# Side-chain substitutions in a nanobody against a DUF1934 protein

The target was a DUF1934 domain-containing protein from Bacillaceae. The site lay mostly on β-strands and partly on adjoining loops, and it mixed hydrophobic and aromatic side chains with polar and charged ones.

Target sequence: MSFVSNASEVKKPIEVKIVTDIRDGHRKETTSVNAKGMYYEKGSKIYLTYTERQEEIGDIRTMVKISEDEVSINRTGAVQMKQSFRKKVQIEGTYISPYGRMDLLTFAHNIEYKQMTQKGRLFLTYDLEVQGQPTGKYALTITFKEEKK

Starting nanobody (VHH): EVQLVESGGGVVQPGGSLRLSCAASGFSIRNQELYWYRQAAGIERELIASIVPFIGPLYVDSVKGRFTISRDNSENTMYLQMNSLRAEDTGLYYCTAAAMYDDDSRSGGVLDYWGQGTLVTVSS

A model of the two together, with the target as the first chain:
Amino acid sequence: MSFVSNASEVKKPIEVKIVTDIRDGHRKETTSVNAKGMYYEKGSKIYLTYTERQEEIGDIRTMVKISEDEVSINRTGAVQMKQSFRKKVQIEGTYISPYGRMDLLTFAHNIEYKQMTQKGRLFLTYDLEVQGQPTGKYALTITFKEEKK
Amino acid sequence: EVQLVESGGGVVQPGGSLRLSCAASGFSIRNQELYWYRQAAGIERELIASIVPFIGPLYVDSVKGRFTISRDNSENTMYLQMNSLRAEDTGLYYCTAAAMYDDDSRSGGVLDYWGQGTLVTVSS
Repeated sequence: MSFVSNASEVKKPIEVKIVTDIRDGHRKETTSVNAKGMYYEKGSKIYLTYTERQEEIGDIRTMVKISEDEVSINRTGAVQMKQSFRKKVQIEGTYISPYGRMDLLTFAHNIEYKQMTQKGRLFLTYDLEVQGQPTGKYALTITFKEEKK
Repeated sequence: EVQLVESGGGVVQPGGSLRLSCAASGFSIRNQELYWYRQAAGIERELIASIVPFIGPLYVDSVKGRFTISRDNSENTMYLQMNSLRAEDTGLYYCTAAAMYDDDSRSGGVLDYWGQGTLVTVSS
């Protein structure tokens, strides 16, 4: 058995912009966040990590793991949330709040990832059910670029 | 001073509509977990609708399809649009937010500020 840590283990500070669009009927909500984080590779997977500072509820730390046909997003800290995305597959996730645990069911329509030398873009579109309730249509765009020295 | 003030209640006939407001002061509702509760006479408050980060609005089954929760960050106000009202929707309506907790305890995490509520009466 060959255990190969393909240790490009490149760790790069990045600037991240996260845009989320939620549409529910005629209602649309768009949020945009800028954050600093890290990009790294481990094996054949790409990881983006970043922290959102929330004055009144505390920090939310996010890890995005990008694989060939699956993306996972794990949020911890002030919010505890796990989602996984595979095109045309329903996948279970969780959201834990002070008011209890909510079961998530994610159905991804599109997963697009493109990387250039010093920057990259992840684009996801999906439906999300929470406790069996449809909550709208989602588009998540994460762009990142290497932090300048 | 952190404060949430409910308003917009009133008397309506079955099938009618009302729009409730929850005005926040002393903190921003941006990125907050926001909740509507209602309380009928002799019953504990029940959660009926919520907005939480990263997720669209949530409703309990008894109001789904009839009520719509929303948020206006520029006015620091949450709303509850109530349509197709029924007699069983009668009660005192409260809003709350999860704020002011900066540690991992999650001991309810909820800002324990209950306003006086706003009364909704659906009379037949």

Residues are numbered sequentially along each chain, not by an antibody scheme. All structures and effects on binding were computed, not measured.

In the starting model, the nanobody's CDR2 loop lay against target Val79, Met81, Tyr95, Met102, Leu128 and Val130. CDR1 made hydrogen bonds to target Gln54, Glu56 and Tyr95, and framework Arg71 formed a salt bridge with target Glu29. Each variant was made from, and compared with, the best design so far, called the incumbent. All substitutions were in the binder.

## 1. F54G

Binder Phe54, in CDR2, rested against target Ile60, Arg75, Val79 and Met81. Replacing it with glycine made predicted binding far weaker, and the starting design remained the incumbent.

The variant could not be placed reliably on the target. Glycine removes the whole side chain and loosens the backbone, so the loop probably lost a hydrophobic anchor.

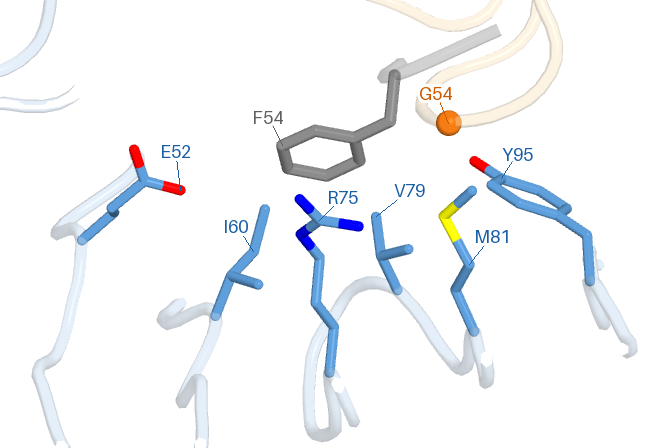
F54G laid onto the earlier pose, with the old side chain in gray, the new residue in orange and target residues, including Ile60, Arg75, Val79 and Met81, in blue. Only one of the repeated predictions is pictured each time, with dashes for its possible hydrogen bonds; a bond that most other predictions lack is treated as absent in the text.

## 2. P53V+M100R

Binder Pro53, in CDR2, lay against target Val79, while Met100, in CDR3, only grazed target Glu56. With valine and arginine in their places, predicted binding was weaker, and neither was kept.

The model again gave no dependable pose. Losing proline's rigidity or adding a positive charge could have been responsible, but the two effects could not be separated.

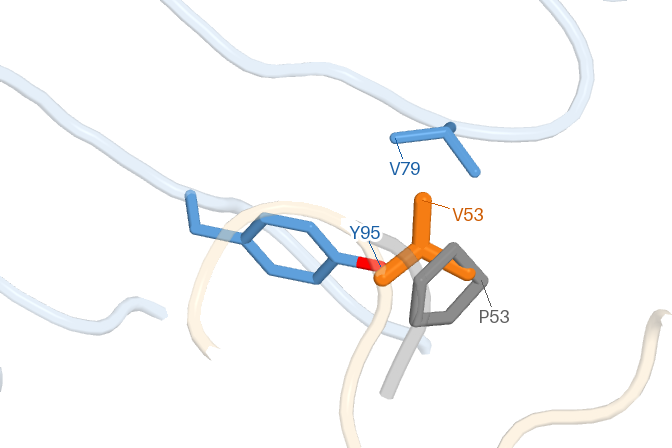
P53V laid onto the earlier pose, beside target Val79 and Tyr95.

## 3. N31G

Binder Asn31, in CDR1, touched target Gln54 and formed a hydrogen bond with it. Glycine left predicted binding essentially unchanged, and the incumbent stayed.

Gly31 merely brushed target Ile57. The lost hydrogen bond was apparently worth little in this pose, as often happens when water can satisfy the same polar groups.

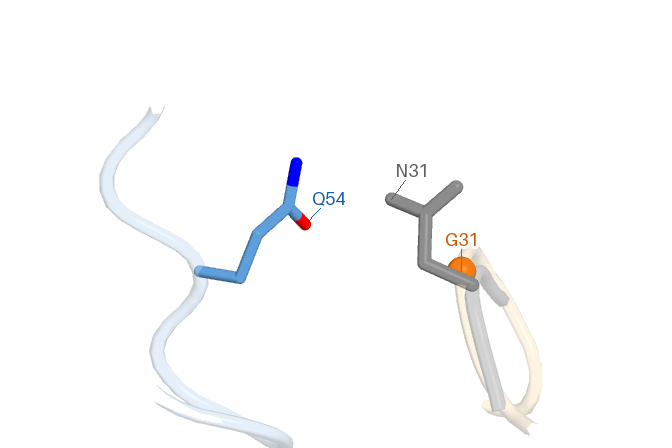
N31G beside target Gln54.

## 4. M100F+Y101L

Two CDR3 neighbors changed together, Met100 to phenylalanine and Tyr101 to leucine. Both had made only glancing contact with target Glu56, and Tyr101 also with target Ile57. Predicted binding became far stronger, and this variant became the incumbent.

The pose shifted. Phe100 settled against target Ala78, Ile96, Ser97 and Pro98, and both new residues made backbone-to-backbone hydrogen bonds with target Gly58. CDR1 gained packing against target Ile57, Ile60 and Ser97, although binder Leu58 left target Met102. A flat ring on a largely nonpolar patch, supported by backbone pairing, plausibly gave CDR3 a foothold, but the credit belonged to the pair.

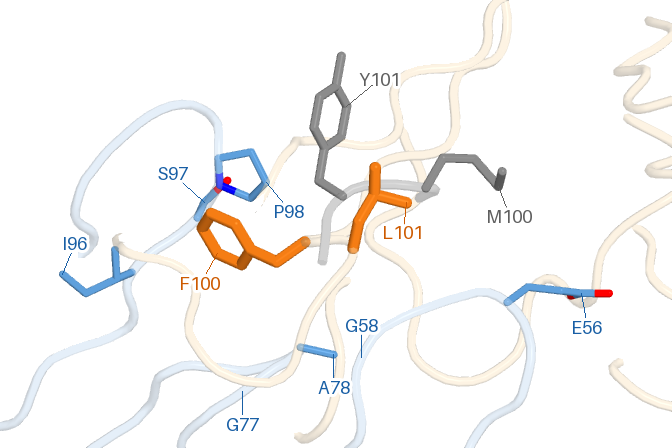
M100F+Y101L with the old binder laid onto the new pose, near target Gly58, Ala78, Ile96, Ser97 and Pro98.

## 5. S105H

In the new incumbent, CDR3 Ser105 made a hydrogen bond to target Gln80. Histidine there gave much weaker predicted binding and was dropped.

His105 found no consistent partner. In CDR1, Gln32 lost target Ile57, and Glu33 lost its hydrogen bond and packing with target Ser97. The larger ring may have rearranged CDR3 enough to disturb the neighboring loop.

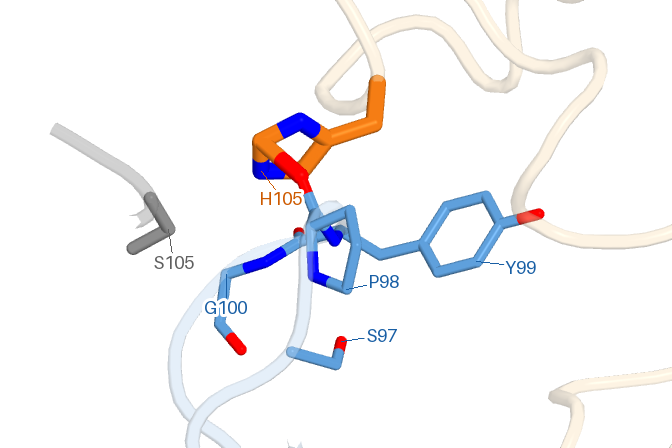
S105H with the old binder laid onto the new pose, near target Ser97, Pro98, Tyr99 and Gly100.

## 6. E33R

Binder Glu33, in CDR1, lay against target Tyr95 and Ser97 and formed hydrogen bonds with both. Reversing its charge with arginine weakened predicted binding greatly, so glutamate stayed.

Arg33 bonded instead to the backbone of target Ala78, and the pose shifted. Hydrogen bonds to target Tyr95 and Tyr99 appeared elsewhere, while CDR1 lost packing against target Ile57 and Ile60. Glutamate can accept hydrogen bonds from two hydroxyl groups, an arrangement that arginine, a longer residue and a donor, probably could not reproduce.

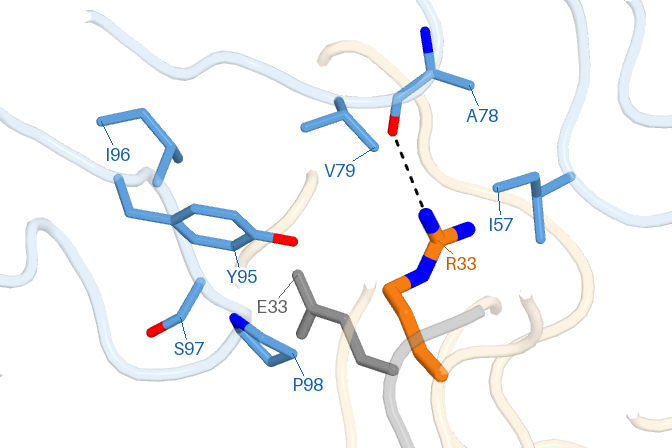
E33R among target Ala78, Val79, Tyr95 and Ser97.

## 7. L101N+D103N

In CDR3, Leu101 paired its backbone with that of target Gly58, and Asp103 sat near the similarly charged target Asp59. Changing both to asparagine led to weaker predicted binding, and the incumbent held.

Neither asparagine kept a stable contact, and binder Phe100 also lost its bond to target Gly58. Any relief from charge repulsion seems to have been outweighed by poorer seating of the loop, which either substitution might have caused.

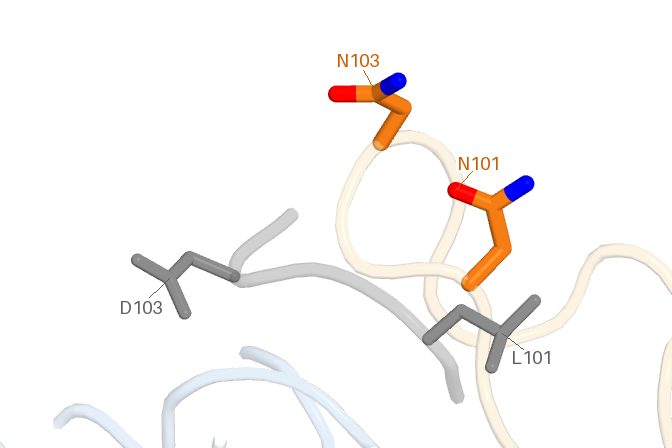
L101N+D103N with the old binder laid onto the new pose.

## 8. R30Y+L111S

Tyrosine replaced CDR1 Arg30, which skimmed target Val33, Gln54 and Ile57, and serine replaced CDR3 Leu111, which packed against target Ile57. Predicted binding was far weaker, and the pair was discarded.

Tyr30 only brushed target Thr31, Ser32 and Val33, and Ser111 had no lasting contact. The pose moved, separating binder Glu33 from target Ser97. Loss of the nonpolar leucine–isoleucine contact was a plausible cause, although it was not tested alone.

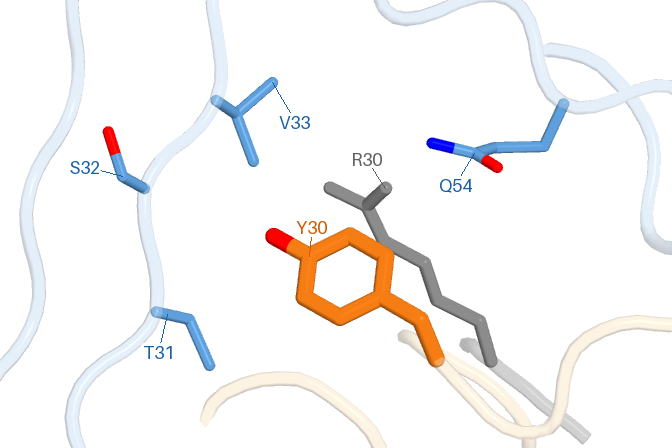
R30Y near target Thr31, Ser32, Val33 and Gln54.

## 9. F100W+D103R

Binder Phe100, which covered target Ala78 and Ile96 through Pro98 and bonded to target Gly58, became tryptophan. Binder Asp103, near target Asp59, became arginine. The result was weaker predicted binding, so neither was carried forward.

Trp100 still reached target Ala78, Ser97 and Pro98 but not Ile96, and both backbone bonds to target Gly58 disappeared. Arg103 formed no steady contact despite its complementary charge. The larger ring may have fitted less well, though the arginine could also have been at fault.

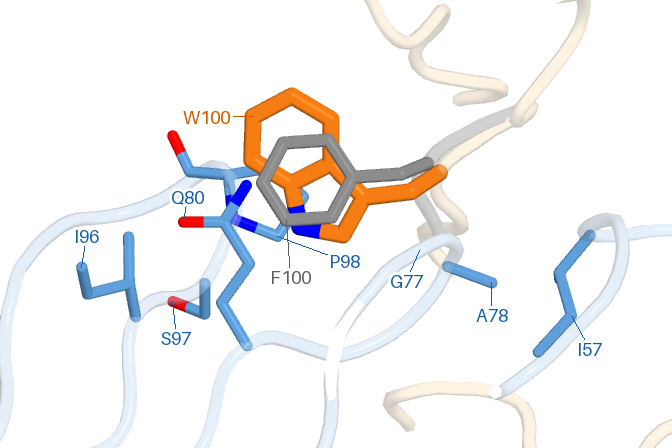
F100W beside target Ala78, Ile96, Ser97 and Pro98.

## 10. I55L

Binder Ile55, in CDR2, nestled among target Met81, Tyr95, Leu128 and Val130. Its isomer leucine weakened predicted binding and was not retained.

Leu55 kept target Tyr95 and Val130 but traded Met81 and Leu128 for Leu104. Binder Gln32 also lost target Ile57, and Phe100 lost its backbone bond. Because the isomers match in size and are similarly hydrophobic, this patch probably responded to where the side chain branched.

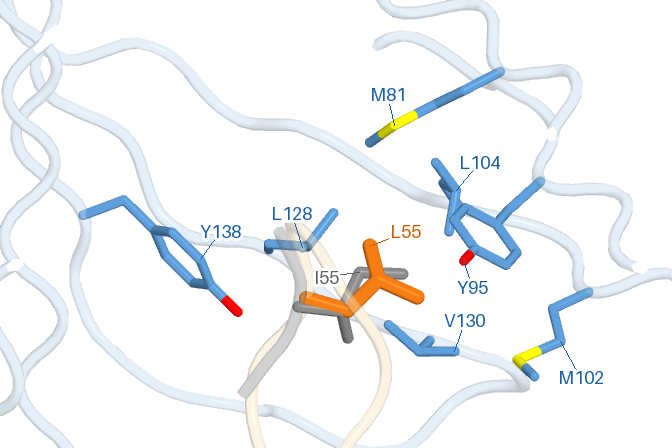
I55L among target Met81, Tyr95, Leu104, Leu128 and Val130.

## 11. F100L

Leucine replaced binder Phe100, the CDR3 residue lying across target Ala78, Ile96, Ser97 and Pro98. Predicted binding came out far weaker, and phenylalanine stayed.

Leu100 held no persistent contact, the pose shifted, and CDR1 lost interactions with target Gln54, Ile57 and Ile60. This single substitution showed that Phe100 itself mattered in the model. Hydrophobicity alone seemed insufficient, perhaps because leucine lacks the ring's reach and flat face.

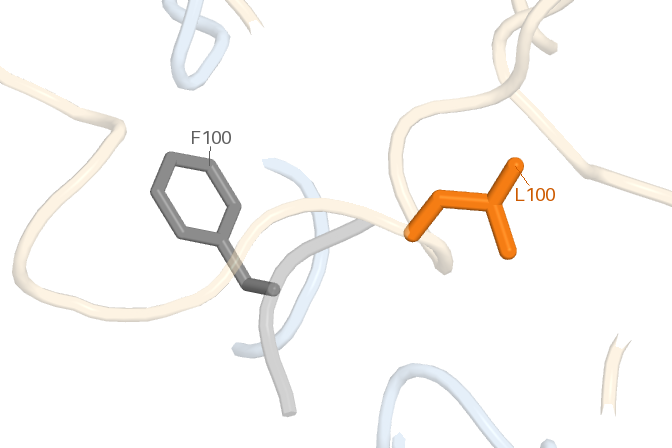
F100L with the old binder laid onto the new pose.

## 12. V52L

Binder Val52, in CDR2, touched target Tyr95 and Met102. Lengthening it to leucine made predicted binding stronger, and the variant took over as incumbent.

Leu52 kept the same partners. Binder Ile55 gained contact with target Thr135, while Phe100 lost its backbone bond to target Gly58. The extra carbon may have filled the space more snugly, but the contacts alone did not explain the gain.

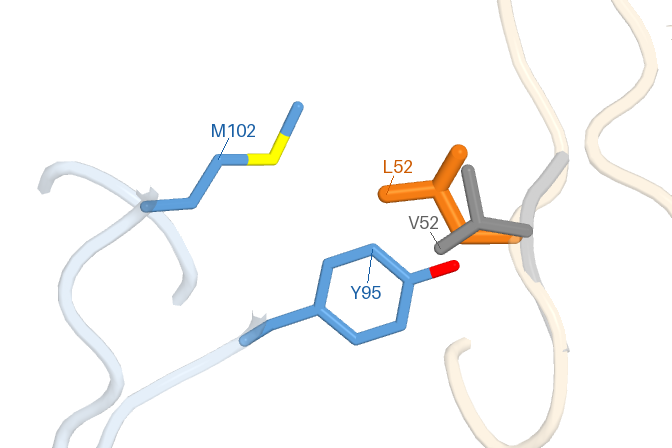
V52L against target Tyr95 and Met102.

## 13. P57R

Binder Pro57, in CDR2, made only marginal contact with target Asp24, Gln133 and Thr135. With arginine there, predicted binding was much weaker, and proline was kept.

Arg57 formed a salt bridge with target Glu29 but also approached the positively charged target Arg27. Binder Ile55 and Leu58 both lost target Thr135. Repulsion, together with loss of proline's restraint on the loop, probably cost more than the salt bridge returned.

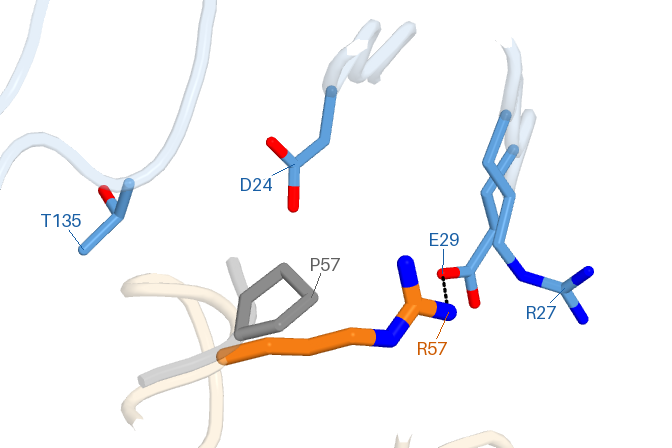
P57R near target Asp24, Arg27, Glu29 and Thr135.

## 14. Q32Y

Binder Gln32, in CDR1, leaned on target Ile57. Tyrosine there strengthened predicted binding and was carried forward into a new incumbent.

Tyr32 kept that contact and added a hydrogen bond to target Glu56. The backbones of binder Ser28 and Arg30 gained bonds to target Gln54, and binder Asp102 paired with the backbone of target Ile57, although Phe54 lost target Ile60. Tyrosine likely suited this mixed surface by offering a ring to the isoleucine and a hydroxyl to the glutamate.

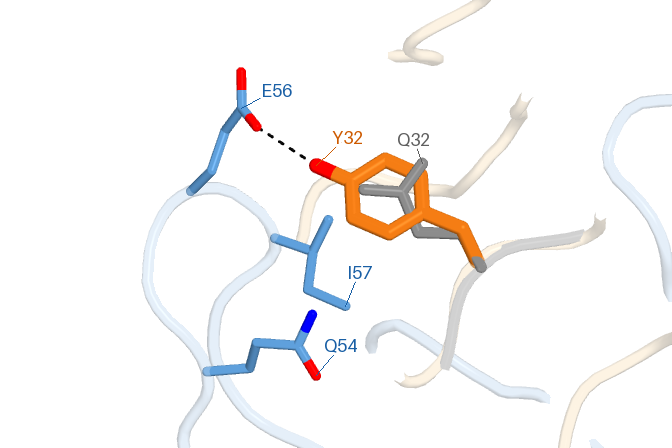
Q32Y beside target Gln54, Glu56 and Ile57.

## 15. Y32Q+E33W

Binder Tyr32, which engaged target Glu56 and Ile57, reverted to glutamine, while Glu33, bonded to target Tyr95 and Ser97, became tryptophan. Together they made predicted binding far weaker, leaving the incumbent in place.

Gln32 scarcely reached target Ile57. Trp33 lay against target Val79, Tyr95, Ser97 and Pro98 and kept a hydrogen bond to Tyr95, but not to Ser97. Despite some gains elsewhere, the CDR1 backbone bonds to target Gln54 vanished and binder Ile55 left target Met81. The reversion presumably explained part of the loss, and the bulky indole may have added to it.

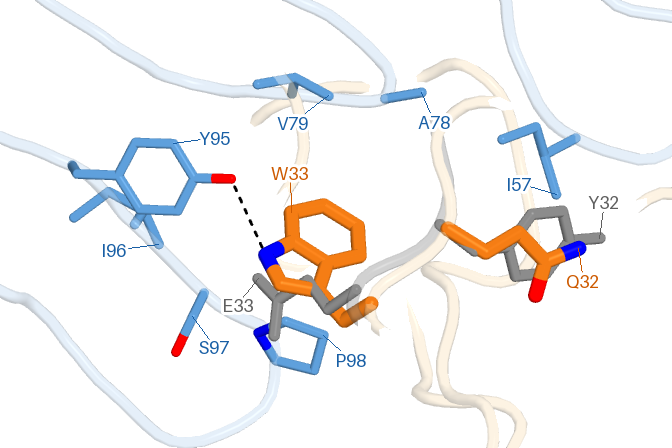
Y32Q+E33W among target Ile57, Val79, Tyr95, Ser97 and Pro98.

## 16. R30D+E33Q

Aspartate replaced binder Arg30, whose backbone bonded to target Gln54, and glutamine replaced Glu33, the partner of target Tyr95 and Ser97. Far weaker predicted binding followed, and both were rejected.

Asp30 had no stable contact, and Gln33 touched target Ser97 without either hydrogen bond. Binder Ser28 lost its bond to target Gln54, and Ile55 lost target Met81 and Thr135. Glutamine is nearly the shape of glutamate, so the result suggested a role for the carboxylate, although the charge reversal at position 30 could also have contributed.

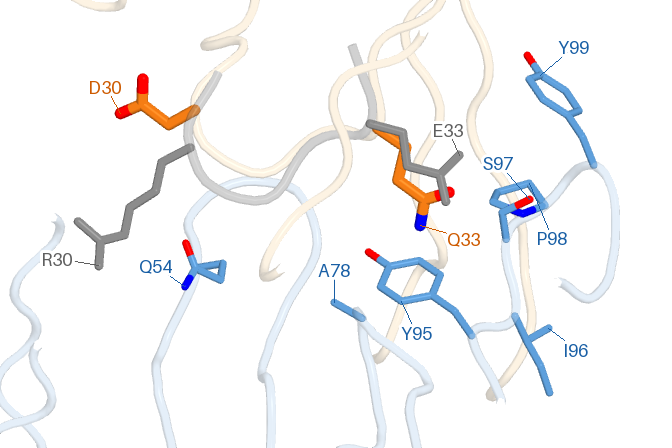
R30D+E33Q near target Gln54, Tyr95 and Ser97.

## The best design and what the target favors

The best design was variant 14, which carried Q32Y+V52L+M100F+Y101L relative to the start. Its predicted binding was far stronger than the start's, and its interface was modeled with confidence.

Final sequence: EVQLVESGGGVVQPGGSLRLSCAASGFSIRNYELYWYRQAAGIERELIASILPFIGPLYVDSVKGRFTISRDNSENTMYLQMNSLRAEDTGLYYCTAAAFLDDDSRSGGVLDYWGQGTLVTVSS

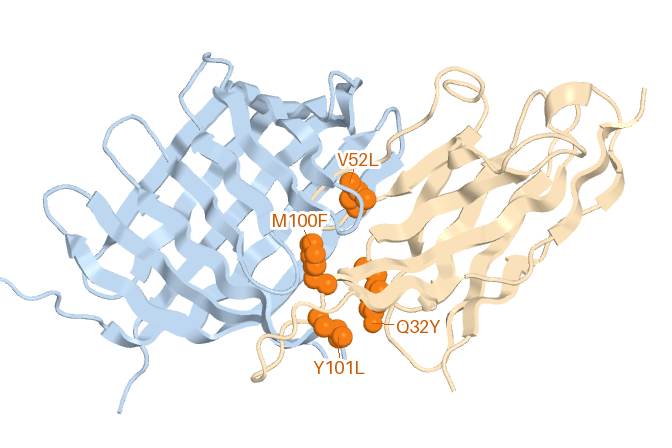
The whole final complex, with the target in pale blue, the binder in pale orange and the side chains that differ from the start as orange spheres.

The predictions favored a closely fitted hydrophobic CDR2. That meant phenylalanine at binder position 54 against target Val79 and Met81, isoleucine rather than leucine at 55, and leucine rather than valine at 52 against target Tyr95 and Met102. In CDR3 they favored phenylalanine at 100 over target Ala78 and Ile96 through Pro98. Binder Leu101 and Leu111 accompanied it, though each was changed only in pairs.

In CDR1 the predictions favored tyrosine at 32 for target Glu56 and Ile57, and glutamate at 33 for target Tyr95 and Ser97. Every variant that replaced this glutamate had far weaker predicted binding, whereas binder Asn31 was dispensable in the starting pose.

They argued against removing the rings at binder positions 54 and 100, placing arginine at 33 or 57, and enlarging Ser105 to histidine. A new salt bridge or broader packing at one position did not improve predicted binding in the variants where it came with nearby repulsion or lost hydrogen bonds.